# Nanobody variants against the bacterial Pathogenicity locus protein

Target, the Pathogenicity locus protein (possibly a single domain): MKSDLLSIPGIGRTFVKDFARIGIHSISDLVGQDPSALYQSLCEVNAAEAHATSKNYLYVFRMAVYYANGGRDSTKLKWHVWKD

Starting nanobody, numbered sequentially along the chain: EVQLVESGGGLVQPGGSLRLSCAASGFDFSLFYMSWVRQAPGKGLEWVATINNDGSRIYYVDSVKGRFTISRDNAKKSLYLQMNSLRAEDTAVYYCARLRGAAIGEDALLYISHRGQGTLVTVSS

Here is the predicted structure of the unmutated complex.
Amino acid sequence: MKSDLLSIPGIGRTFVKDFARIGIHSISDLVGQDPSALYQSLCEVNAAEAHATSKNYLYVFRMAVYYANGGRDSTKLKWHVWKD
Amino acid sequence: EVQLVESGGGLVQPGGSLRLSCAASGFDFSLFYMSWVRQAPGKGLEWVATINNDGSRIYYVDSVKGRFTISRDNAKKSLYLQMNSLRAEDTAVYYCARLRGAAIGEDALLYISHRGQGTLVTVSS
């Protein structure tokens, strides 16, 4: 079954696999999620495999949660604008 | 470090009540889905209940619906399970679990990031 997460601009198959690793399988699973909690979860899963996690993932999670909550402003559907 | 410490277990007669507590520390408790899971002697882990990060959505395994109430107090960083009308089948070690993502039901068992040491509940006449 194809994931509706692929509908989020900038989200490809690699990201869909990372989402599945942290318990996110659909856009509806992102509704109400906190991007920092998603990032912390991915960091924990990656650290168990001795891998670091780029801060860029936090920025992508911010954008993805915005989209899941109904955000459609095209200028905000670019992960790099979600940097601190 | 993430810590989850359960308390409130004990010996109770069938039909009785217990209230379990879980004290959380070392992380931002208010951001995470939390679950109670349990393990009966000699059996595998069973999902009992999940509550989302602000308490607005709550899910139970069918066998405990109407008898158990999960709740949380984010200001106190605490998770609770009120257990009423207890049955012998509820005998288990109960664990407080922090979840990854939004998993519910048996799938939640696949996404436990941390759990505590457990608290034993024995329902026996």

All structures and binding outcomes here come from computation, not measurement.

1. A to R at position 102 with Y to L at position 111 is predicted to weaken binding sharply relative to the starting baseline. In the binder's CDR3, A102 makes a backbone hydrogen bond with target G23, while Y111 lies against target I22 and G23 and hydrogen-bonds to H25 and the A20 backbone. Leucine lacks the hydroxyl for such bonds, but the variant has no reliable pose to confirm a cause.

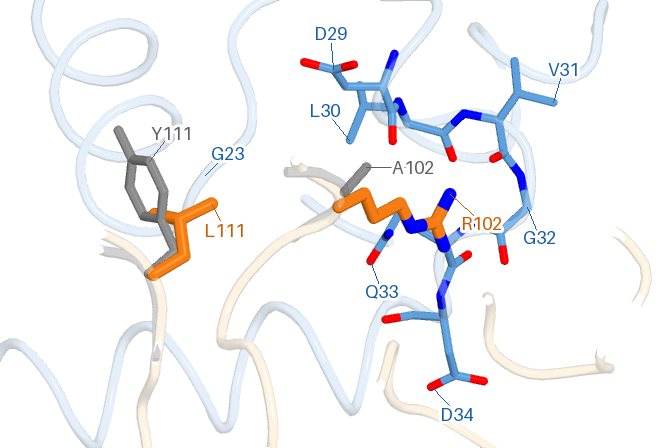
A102R and Y111L overlaid on the baseline pose near target G23, D29 and Q33, with old side chains gray, new ones orange and target residues blue. Throughout, dashed lines are the polar contacts of just the one model drawn; the text follows the consensus of the predictions, so the two can differ.

2. G to N at position 101 with Y to K at position 111 badly underperforms in silico. The backbone of binder G101 hydrogen-bonds to target I22 and Q33, a close approach that may leave little room for a side chain. The tyrosine ring is lost too, and the variant cannot be placed with confidence.

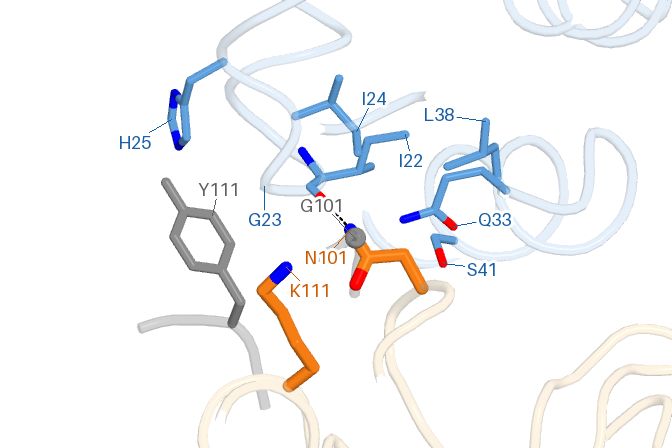
G101N and Y111K near target I22, G23, H25 and Q33.

3. L to Y at position 31, F to L at 32, R to M at 100 and Y to L at 111 are together predicted to weaken binding greatly. In the baseline, CDR1 residues L31 and F32 cover target D34, A37 and Q40, and binder R100 rests on target I22, S41 and V45. With both loops altered and no dependable pose, no one mutation can be blamed.

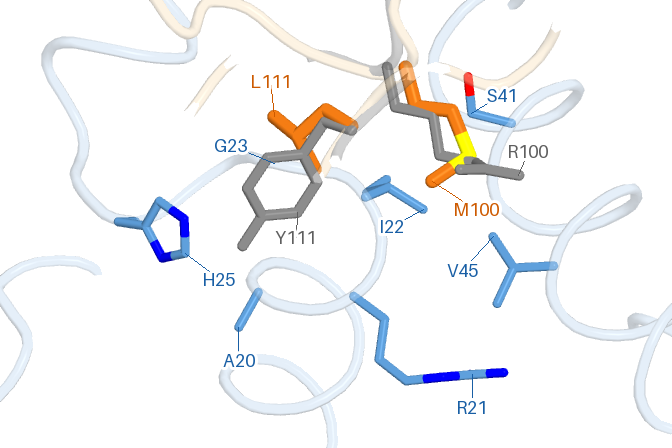
R100M and Y111L overlaid on the baseline pose, beside target I22, H25, S41 and V45.

4. A to G at position 102 leaves predicted binding about the same, and the baseline stays. Alanine bonds to target G23 and leans on D29, whereas glycine only grazes target Q33. Binder Y111 also loses its bond to target A20, so these contacts appear dispensable.

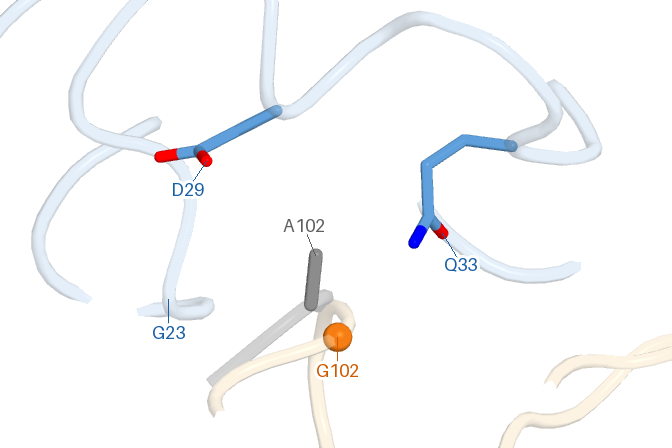
A102G near target G23, D29 and Q33.

5. D to N at position 28, F to Y at 32, R to Y at 100 and I to P at 104 underperform by a wide margin in silico. Binder D28 and I104 have no stable target contact, while F32 and R100 sit against helical target residues. The tyrosines may fit poorly, or proline may distort CDR3, but no trustworthy pose emerges.

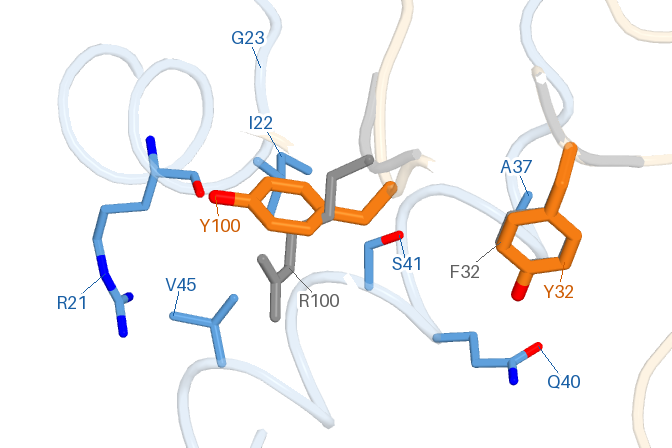
R100Y and F32Y overlaid on the baseline pose, beside target I22, A37, Q40 and V45.

6. L to I at position 31 with D to R at position 107 is predicted to strengthen binding and becomes the baseline. Isoleucine keeps leucine's contact with target D34 and adds S36 and A37. Binder R107 brushes target G23, H25 and D29, where aspartate had no lasting contact, and binder A102 loses its bond to target G23. Broader packing by isoleucine is a plausible cause, though neither mutation is tested alone.

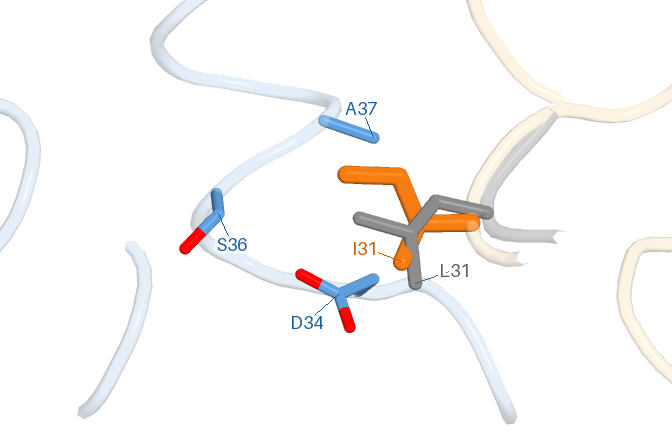
L31I near target D34, S36 and A37.

7. F to Y at position 32, Y to T at 33, R to K at 57 and R to Y at 100 are predicted to weaken binding severely. Besides replacing the binder's packing residues F32 and R100, this round alters Y33, which skims target V31 and Q33, and CDR2 residue R57, which bonds to the target's V31 backbone. The new contacts are too uncertain to interpret.

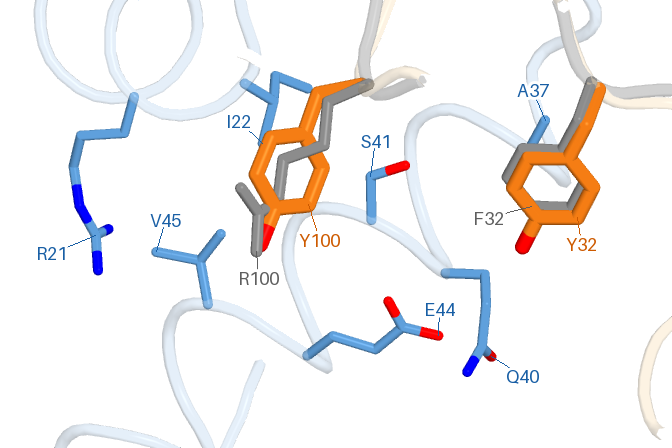
R100Y and F32Y near target I22, A37, Q40 and E44.

8. R to E at position 107 outperforms the baseline in silico and is carried forward. Arginine's glancing contacts give way to a hydrogen bond with target H25. A carboxylate can accept a bond from the histidine ring, which probably explains the gain.

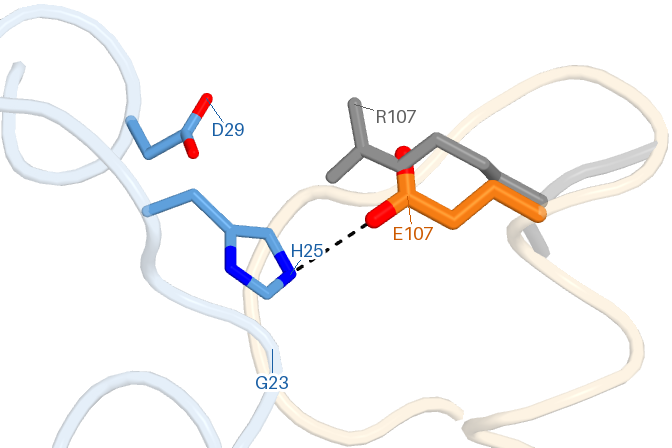
R107E near target G23, H25 and D29.

9. I to R at position 31, Y to F at 33, R to N at 100 and G to K at 101 heavily underperform in silico. Long, charged side chains replace the isoleucine against target A37 and the glycine beside target I22, while asparagine shortens the binder's reach at 100. Any of these could disturb the fit, and the pose is unresolved.

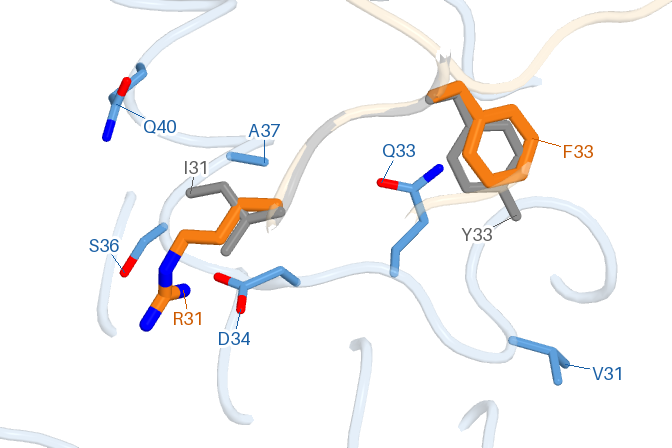
I31R and Y33F overlaid on the baseline pose, beside target V31, Q33, D34 and A37.

10. G to I at position 101 with Y to L at position 111 is predicted to weaken binding markedly. As in round 2, the binder residues that bond to target I22 and H25 change together, and no reliable pose results. Neither the polar nor the hydrophobic pair is tolerated, suggesting that the glycine, the tyrosine or both are specifically needed.

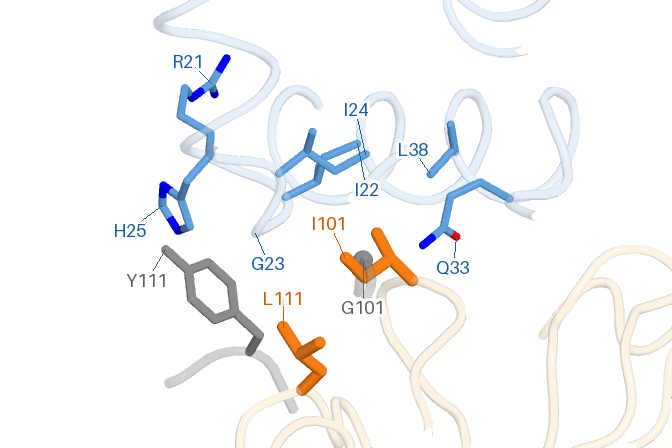
G101I and Y111L near target I22, G23, H25 and Q33.

11. I to P at position 31, N to P at 53, R to S at 100 and G to S at 101 fall far below the baseline in silico. Binder N53 normally hydrogen-bonds to the backbone of target G32. Proline cannot donate such a bond, and serine at 100 offers little packing surface, but without a credible pose these remain possibilities.

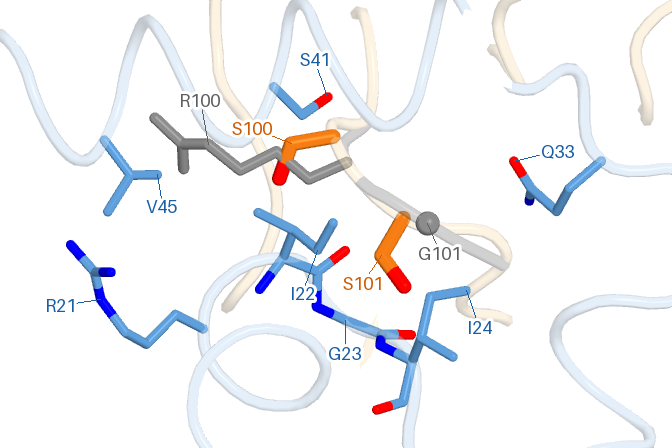
R100S and G101S overlaid on the baseline pose, beside target I22, Q33, S41 and V45.

12. R to Y at position 100, on its own, is predicted to weaken binding greatly. Tyrosine meets target I22, S41 and V45 just as arginine does, so the contacts do not explain the loss. A rigid ring may suit this largely nonpolar patch less well than a flexible chain.

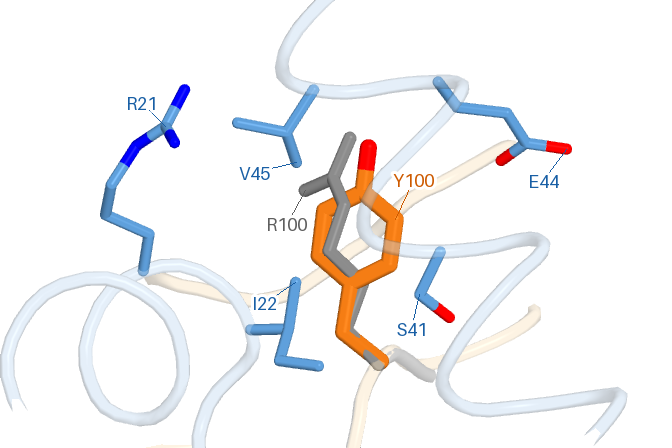
R100Y near target I22, S41, E44 and V45.

13. R to Y at position 100, A to E at 103, I to P at 104 and L to K at 110 strongly underperform in silico. In the baseline, binder A103 only grazes target G23, and binder I104 and L110 make no persistent contact. The variant's placement is uncertain, but round 12 suggests the tyrosine could be enough to cause the drop.

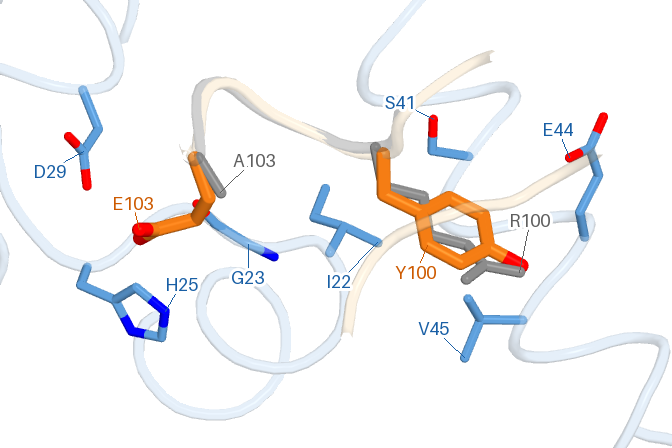
R100Y and A103E near target I22, G23, H25 and S41.

14. I to Y at position 31 is predicted to weaken binding substantially. Tyrosine keeps target D34 but loses S36 and A37. Binder F32 also parts from target Q40, and binder R57 loses its bond to target V31, although binder A102 regains its bond to target G23. The bulky ring seems to unsettle CDR1 on the helix.

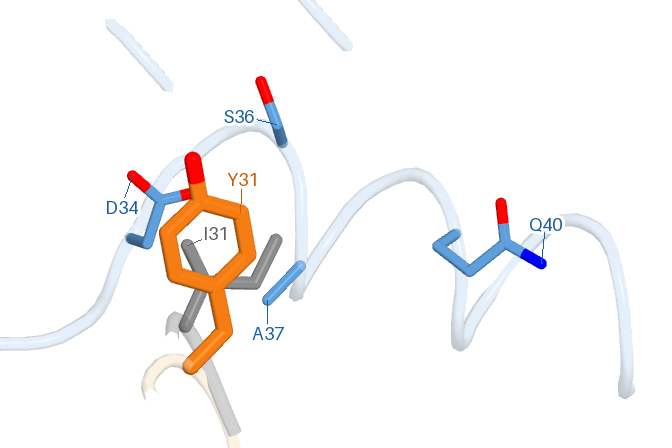
I31Y near target D34, S36, A37 and Q40.

15. R to F at position 57 with R to I at position 100 underperforms severely in silico. Phenylalanine cannot reproduce arginine's hydrogen bond to target V31, and branched isoleucine may not span target I22, S41 and V45. No dependable pose is available to separate these effects.

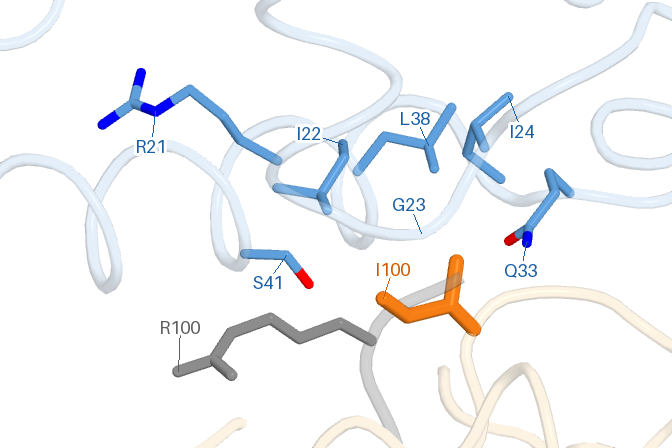
R100I near target I22, Q33, L38 and S41.

16. R to M at position 100, A to G at 102, E to D at 107 and L to K at 110 are predicted to strengthen binding greatly, and all are kept. Methionine covers target I22, S41 and V45 as arginine did. Binder G102 brushes target Q33 instead of resting on D29, and binder D107 and K110 make no stable contact. Hydrogen bonds from binder positions 53, 57 and 107 disappear, so the contacts alone do not explain the gain. A flexible, uncharged chain may better suit target I22 and V45, but methionine is never tested alone and does not rescue round 3.

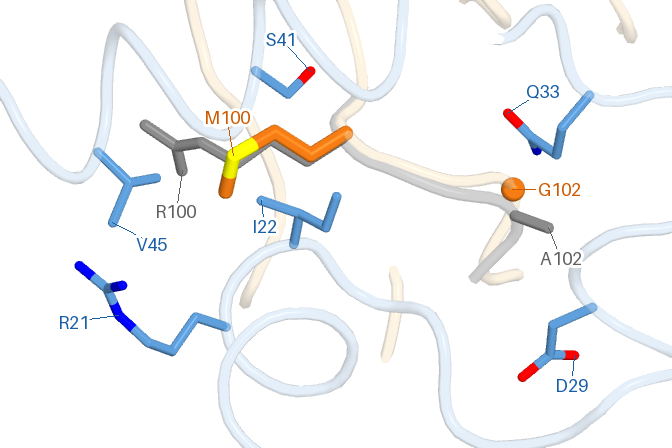
R100M and A102G near target I22, D29, Q33, S41 and V45.

The round 16 design is the best overall and far outperforms the start in silico. It carries I31, M100, G102 and K110, with position 107 back at its original aspartate.

Final sequence: EVQLVESGGGLVQPGGSLRLSCAASGFDFSIFYMSWVRQAPGKGLEWVATINNDGSRIYYVDSVKGRFTISRDNAKKSLYLQMNSLRAEDTAVYYCARLMGGAIGEDALKYISHRGQGTLVTVSS

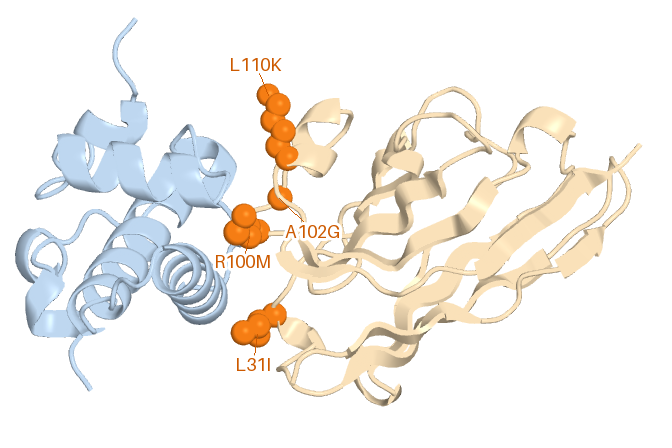
The final complex, with the target pale blue, the binder pale orange and side chains that differ from the start as orange spheres.

The predictions favor a binder that covers the target's helical surface with nonpolar side chains and adds selected polar contacts. In CDR1, this means isoleucine at 31 against target D34, S36 and A37, and phenylalanine at 32 against target A37 and Q40. In CDR3, R98, which is never varied, forms a salt bridge with target E44, and a long, flexible residue at 100, methionine in the best design, lies across target I22, S41 and V45. Glycine at binder position 101 bonds to the backbone of target I22, and tyrosine at 111 supplies a ring for target I22 and G23 and a hydrogen bond to H25.

Binder positions 102, 107 and 110 appear more permissive, although glutamate is preferred to arginine at 107. The clearest choices to avoid are tyrosine at 31 or 100, each predicted to be damaging alone. Replacing binder F32, G101 or Y111 is also disfavored, though that evidence comes only from combined mutations.